Student: The target is anhydro-N-acetylmuramic acid kinase from Mergibacter septicus, with this sequence: MNKRLLLLLEQLEATMQRLDIWQIDSPSFDALSSTQPFALDHLTATEWLQWIFIPKLRGLATQKQPLPSKIAVTPYLEEACKERDYLAELLPAVAAIETFLLSASNPEDEV

The starting minibinder is: SEEFERRLEELRGASDETYEFQRDLYFPMMMAARLRGDREEYRELRREKEEFIRFVEEEKRRR

Folding the sequences together gives this model.
């Protein structure tokens, strides 16, 4: 189990709560788990983070499943949220996860 | 692409949860391309996602 990744995910969740962009009620379960085409296209970027990204990545880390080495979420956030006040604080929290995943795929003998 | 093919080889035999997460990662990449107006990148990512989905279907048939 990767405790560092789990901590970064908790920090991202806490950041979103502090920024008041963390939802209490989920989007429609039809949108999240439906077989309807393009269901994810109706989620905002912060909804996708909260309801798809965070829980699925947490599950992989908890179950010791292989983790992706490269993800490209921050470019999406930059475009989708570029006019939002919260972007300046949200972006580093997600980038820390991206940086961790990249460095975890390159063992510490890269000193 | 060579990176895509290598990634598929690394994912052989992976769990359904891993496959679902990898599929879902195409969403932010495609949306970023759409927001930038890069139609060519969007189409490449959509094609790659479809290839990934076919790969997963084949892996499930081997079970």
């Amino acid at each position: 189990m990767n405790k560092r990744l789990l901590l970064l995910l908790e920090q991202l969740e806490a950041t979103m709560q502090r920024l008041d962009i963390w939802q209490i009620d989920s989007p429609s379960f039809d949108a999240l788990s439906s077989t309807q085409p393009f269901a994810l296209d109706h989620l905002t970027a912060t909804e996708w983070l909260q309801w798809i990204f965070i829980p699925k990545l947490r599950g992989l880390a908890t179950q010791k499943q292989p983790l992706p080495s490269k993800i490209a979420v921050t470019p999406y956030l930059e475009e989708a949220c570029k006019e939002r006040d919260y972007l300046a604080e949200l972006l580093p929290a997600v980038a820390a996860i991206e940086t961790f995943l990249l460095s975890a795929s390159n063992p510490e003998d890269e000193v | 692409s060579e990176e895509f093919e290598r990634r598929l080889e690394e994912l052989r035999g992976a769990s359904d949860e891993t496959y679902e997460f990898q599929r879902d990662l195409y969403f932010p990449m495609m949306m970023a391309a759409r927001l930038r107006g890069d139609r060519e990148e969007y189409r490449e990512l959509r094609r790659e996602k479809e290839e990934f989905i076919r790969f997963v279907e084949e892996e499930k048939r081997r079970r």

Tutor: Every structure and outcome here reflects a computed view of the interface, not a laboratory measurement.

Student: Does Leu35Asn in the binder compromise recognition of the target?

Tutor: Yes, predicted recognition is compromised. Leu35, on the binder's second helix, lies against the target's Tyr76, Glu79 and Ala80, whereas asparagine keeps only Glu79. A few contacts appear elsewhere, but a polar amide probably covers this patch less well than leucine.

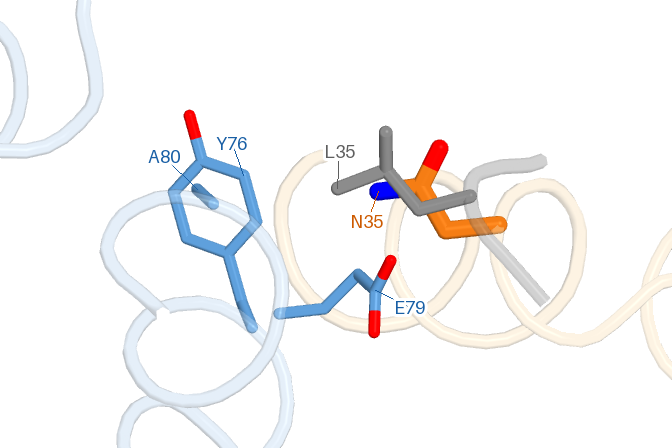
Leu35Asn beside target Tyr76, Glu79 and Ala80, with the old side chain gray, the new one orange and target residues blue. In every panel, a dashed line is a polar contact in that particular model; the description keeps to bonds found in a majority of the models.

Student: How does binding shift, if at all, with Thr18Val?

Tutor: Predicted binding shifts upward, making this design the incumbent. Thr18, early in the same helix, only grazes the target's Leu60, Gln65 and Pro66, while valine settles against the last two. Swapping a hydroxyl for a methyl preserves the shape and likely suits the nonpolar proline ring.

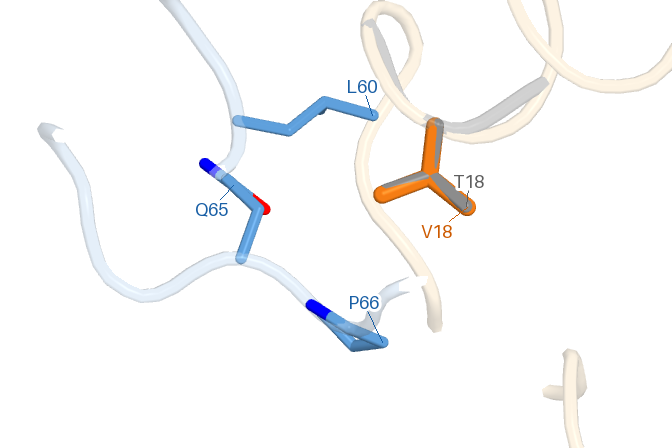
Thr18Val with target Leu60, Gln65 and Pro66.

Student: Would you expect Phe21Leu to destabilise the complex?

Tutor: Yes, the modelled complex is likely destabilised. Phe21 nestles among the target's Phe53, Lys56, Leu57, Leu60 and Pro68. Leucine retains the others but loses Phe53, suggesting that the pocket needs the ring's reach as well as its hydrophobicity.

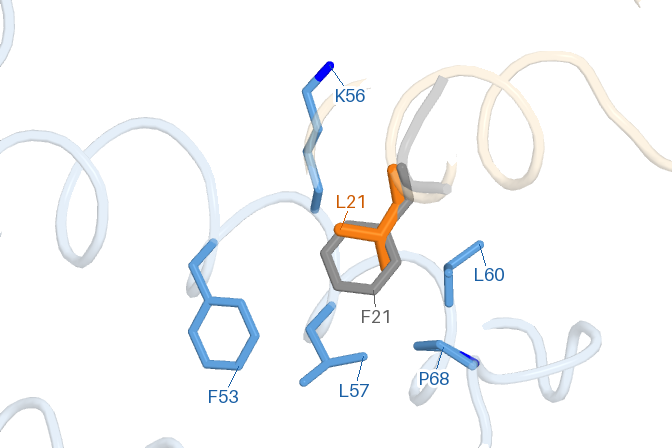
Phe21Leu amid target Phe53, Lys56, Leu57, Leu60 and Pro68.

Student: Does Glu20Leu tend to improve or spoil binding?

Tutor: It tends to spoil predicted binding. Both side chains merely brush the target's Lys56, so the contacts explain little. Perhaps leucine gives up a weak charge attraction without burying any useful surface.

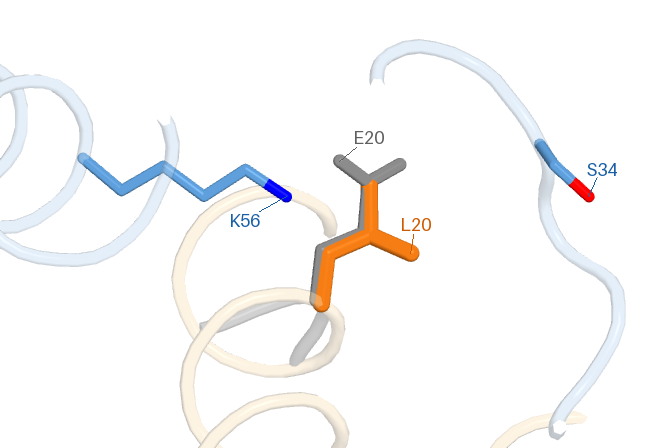
Glu20Leu near target Ser34 and Lys56.

Student: Rate Val18Ile: helps, hurts, or neutral?

Tutor: It hurts predicted binding badly. Isoleucine keeps valine's contacts with the target's Gln65 and Pro66 and adds Leu60, so lost contact is no explanation. The extra carbon may crowd a tight spot.

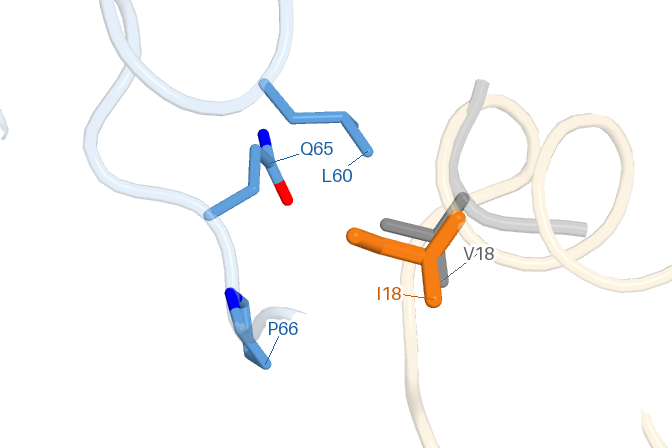
Val18Ile with target Leu60, Gln65 and Pro66.

Student: Following Phe21Trp, how does the binder compare with the incumbent?

Tutor: It is predicted to bind far worse. Phenylalanine fits between the target's Phe53, Leu57, Leu60 and their neighbours, but with tryptophan the binder cannot be placed reliably. The double ring is probably too bulky for that pocket.

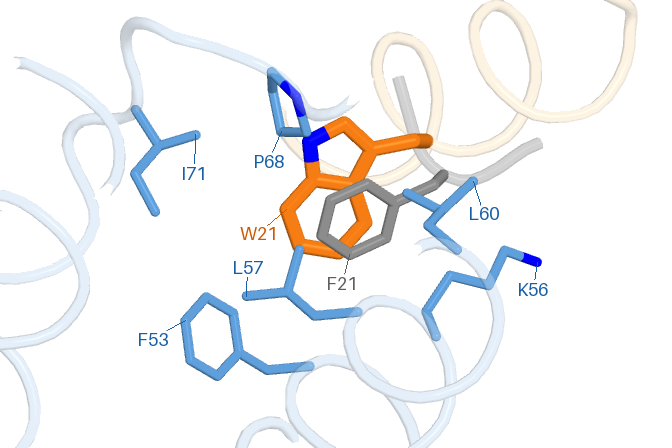
Position 21 in Phe21Trp, with target Phe53, Lys56, Leu57, Leu60, Pro68 and Ile71.

Student: Does Leu25Phe compromise recognition?

Tutor: Yes, severely, according to the prediction. Leu25, a helical turn beyond Phe21, rests against the target's Pro68 and Ile71. Phenylalanine leaves no trustworthy arrangement to inspect, though a rigid, larger ring may simply not fit there.

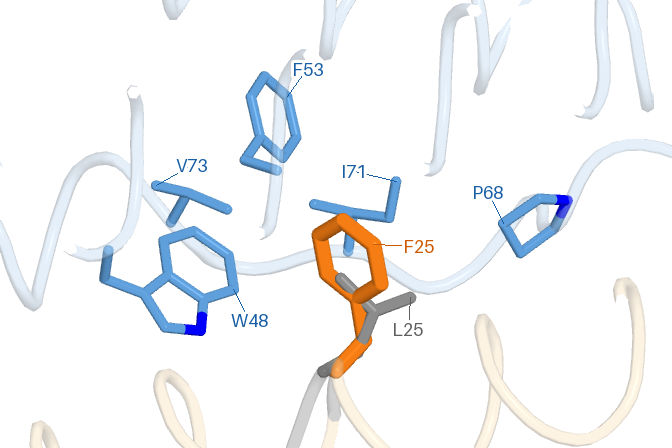
Leu25Phe among target Trp48, Phe53, Pro68, Ile71 and Val73.

Student: Which way, if any, does Glu20Ser shift binding?

Tutor: Upward in the prediction, so Ser20 joins Val18 in the incumbent. Where glutamate hardly meets the target's Lys56, serine forms a hydrogen bond with it. A short polar side chain seems well placed for that bond, which leucine cannot offer.

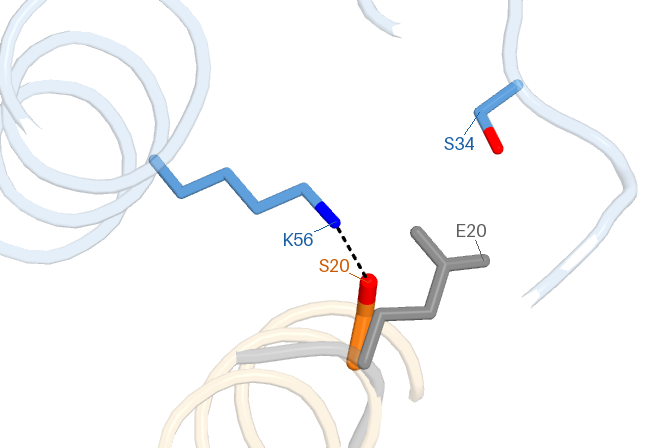
Glu20Ser near target Ser34 and Lys56.

Student: Would you expect Glu10Ala to destabilise the complex?

Tutor: Yes, the computed complex is greatly destabilised. Neither residue at this position in the binder's first helix keeps a steady contact with the target. The binder's Arg7 now sits near the target's Lys70, a possible repulsion, but the size of the loss remains unexplained.

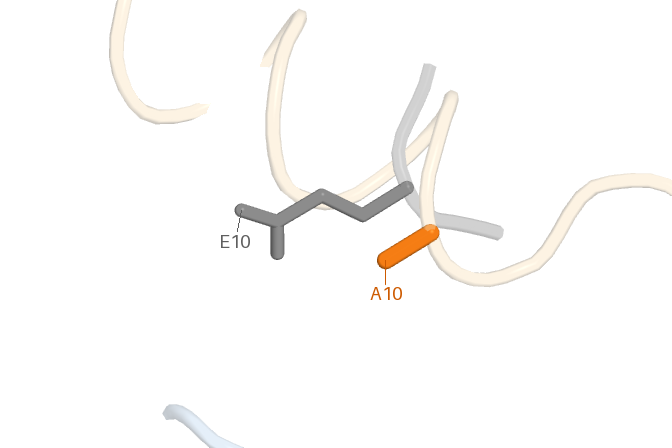
Glu10Ala, with no target residue close enough to be drawn.

Student: Does Leu25Asp improve binding or spoil it?

Tutor: It spoils predicted binding drastically. Leucine covers the target's Pro68 and Ile71, whereas aspartate leaves the binder's placement uncertain. Burying a charge against nonpolar residues is costly, and together with the phenylalanine result, this suggests that both shape and hydrophobicity matter here.

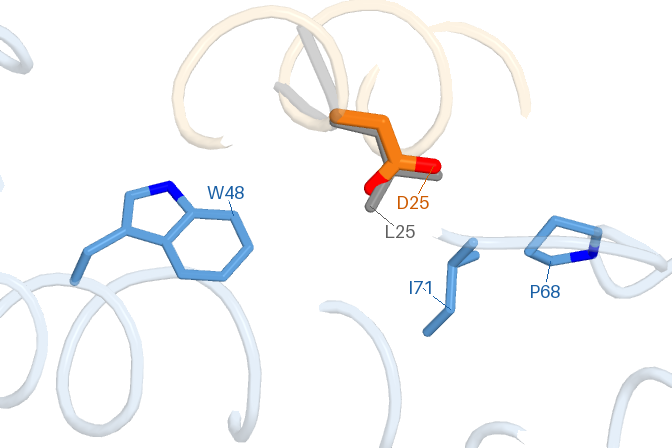
Leu25Asp laid onto the earlier design's pose, with target Trp48, Pro68 and Ile71.

Student: How would you rate Gln22Trp?

Tutor: It hurts a great deal in the prediction. In the incumbent, Gln22 only skims the target's Pro68, while tryptophan lies against it. Aromatic rings often pair well with proline, so the contacts do not account for the loss.

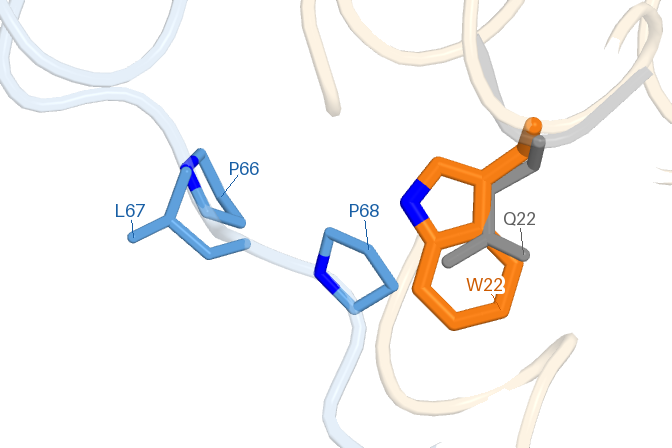
Gln22Trp beside target Pro66, Leu67 and Pro68.

Student: Following Val18Thr, how does the design compare with the incumbent?

Tutor: Its expected binding is far worse. Restoring threonine, now alongside Ser20, trades valine's firm contact with the target's Gln65 for glancing ones with Leu60, Gln65 and Pro66. Given the isoleucine result, the site appears to want something both nonpolar and compact.

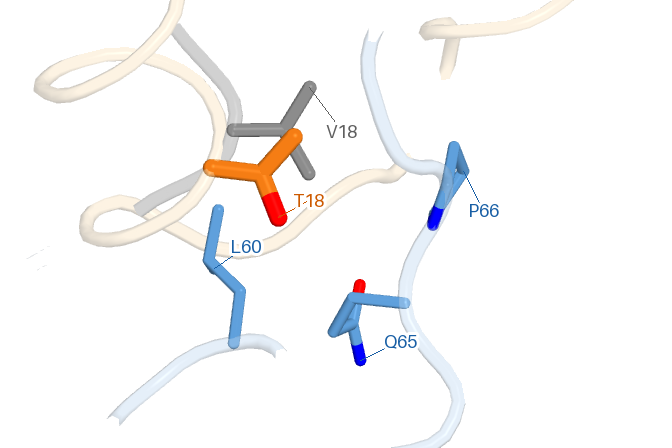
Val18Thr with target Leu60, Gln65 and Pro66.

Student: Does Phe27Asn compromise recognition?

Tutor: Yes, modelled recognition suffers heavily. Phe27, midway along the second helix, spans the target's Leu40, Asp41, Trp48 and Tyr76, and asparagine holds only Leu40. The binder's Pro28 and Leu35 also lose contacts, so the ring may help seat this whole stretch.

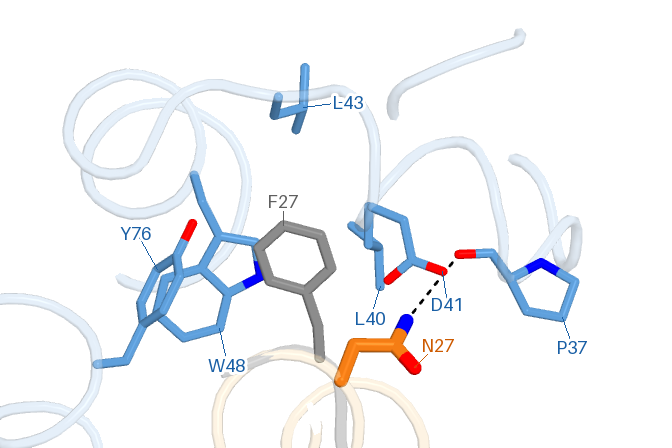
Phe27Asn among target Pro37, Leu40, Asp41, Leu43, Trp48 and Tyr76.

Student: Does binding shift with Ser20Lys?

Tutor: It shifts sharply downward in the prediction. The hydrogen bond to the target's Lys56 disappears and the binder moves. Its Asp24 loses both a salt bridge to Lys56 and contact with the target's Ile52. Repulsion between the two lysines is a plausible cause.

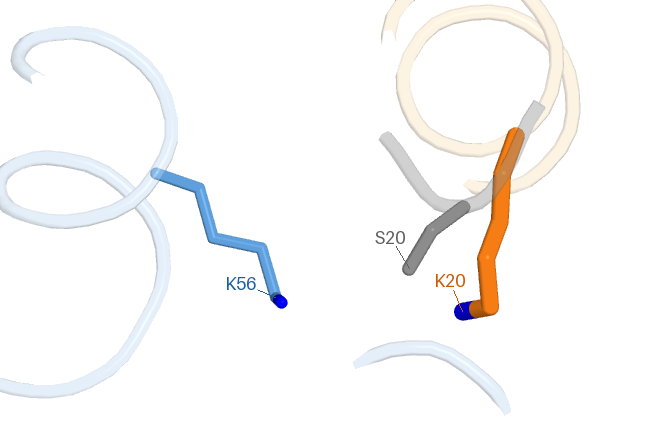
Ser20Lys with target Lys56.

Student: Would you expect Ala32Leu to destabilise the complex?

Tutor: No, the modelled complex is likely stabilised, and Leu32 is carried forward with Val18 and Ser20. Alanine, further along the second helix, reaches only the target's Tyr76, while leucine adds Pro75 and Glu79, apparently filling spare room. The binder's Arg34 also gains a salt bridge to the target's Asp41, which may contribute.

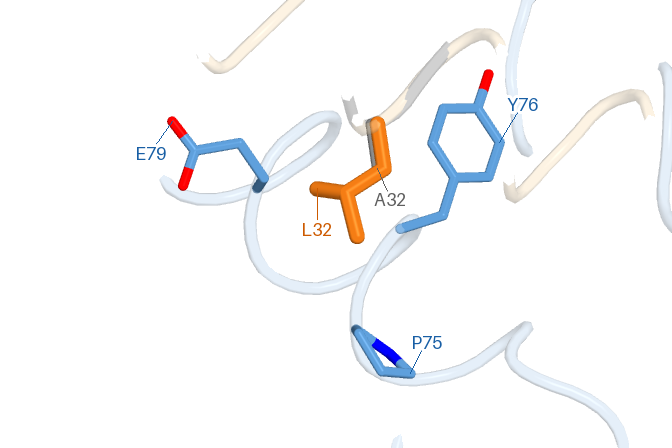
Ala32Leu against target Pro75, Tyr76 and Glu79.

Student: Does Glu17Ser tend to improve or spoil binding?

Tutor: It spoils predicted binding considerably. Either residue makes only faint contact with the target's Leu60 and Gln63. Elsewhere, the binder's Leu25 gains target Trp48 and its Pro28 loses target Val73, but that hardly explains the drop. Serine's weaker preference for helices could play a part.

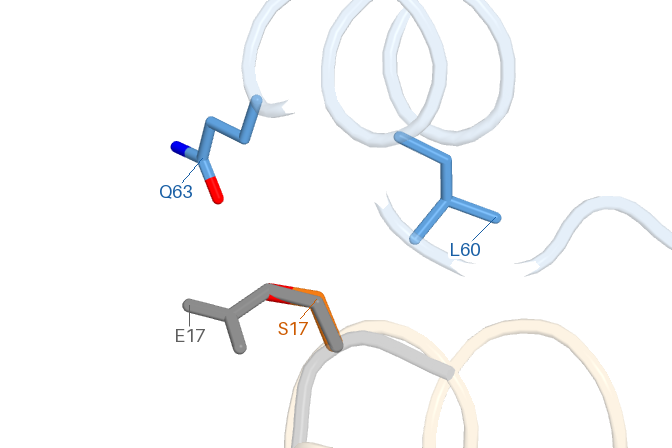
Glu17Ser near target Leu60 and Gln63.

Student: Is Pro28Ala helpful, harmful or neutral?

Tutor: Very harmful to predicted binding. Pro28 tucks against the target's Trp48, Val73 and Tyr76, and with alanine no dependable binding position emerges. Although alanine usually suits helices better, proline may supply both a ring for those aromatics and a useful bend in the backbone.

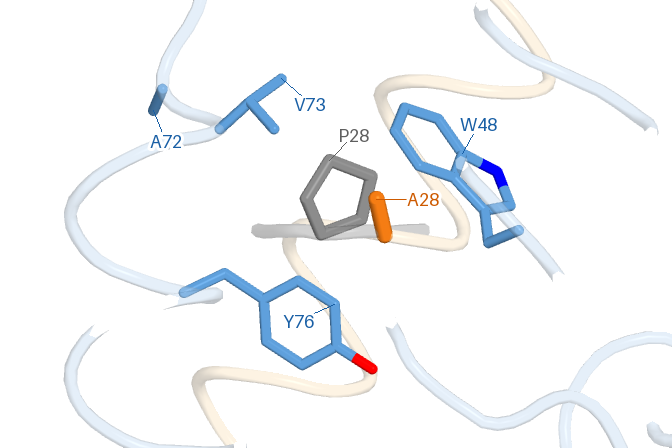
Pro28Ala laid onto the earlier design's pose, with target Trp48, Ala72, Val73 and Tyr76.

Student: Following Phe21Glu, how does the binder compare with the incumbent?

Tutor: It is predicted to bind far worse. Phenylalanine's snug fit among the target's Phe53, Lys56, Leu57, Leu60 and Pro68 gives way to an unresolved placement. Even with Lys56 nearby, the pocket is probably too nonpolar for a carboxylate.

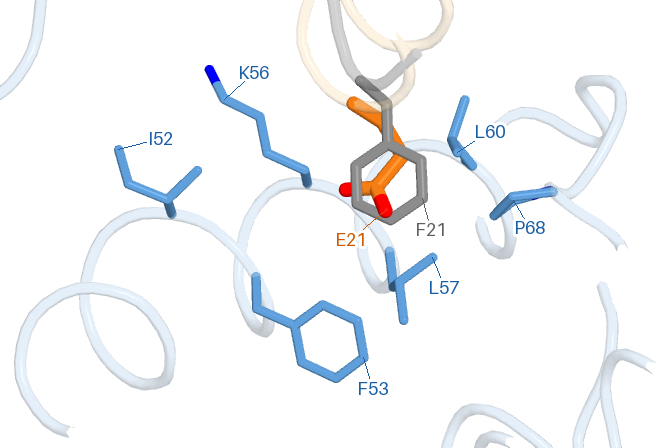
Phe21Glu with target Ile52, Phe53, Lys56, Leu57, Leu60 and Pro68.

Student: Which design is best overall?

Tutor: The one carrying Thr18Val + Glu20Ser + Ala32Leu, which has a confidently modelled interface and is predicted to bind far better than the start. Its sequence is: SEEFERRLEELRGASDEVYSFQRDLYFPMMMLARLRGDREEYRELRREKEEFIRFVEEEKRRR

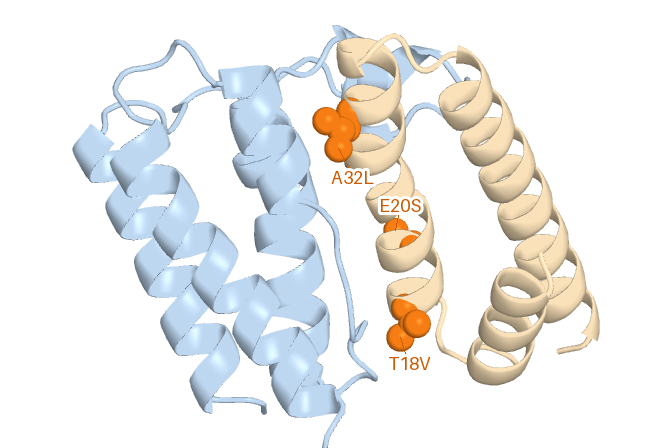
The final complex, with the target pale blue, the binder pale orange and side chains that differ from the start as orange spheres.

Student: What does this target want from a binder?

Tutor: The predictions favor a closely fitted, mostly nonpolar face on the binder's second helix. Phe21 fills the pocket around target Phe53, Leu57 and Leu60, and Leu25 covers target Pro68 and Ile71. Phe27 and Pro28 meet target Trp48 and Tyr76, while Leu32 and Leu35 extend the cover around Tyr76 and Glu79. Position 18 does best with compact valine beside target Pro66.

Among polar contacts, the predictions favor a small hydrogen-bonding serine at position 20 facing target Lys56, and the best design has salt bridges from Asp24 to that lysine and from Arg34 to target Asp41.

They argue against extra bulk at binder positions 18, 21, 22 and 25, polar replacements on the nonpolar face, shrinking Phe21 or Pro28, and leucine or lysine at 20. They also favor keeping Glu10 and Glu17, although neither makes a firm contact with the target.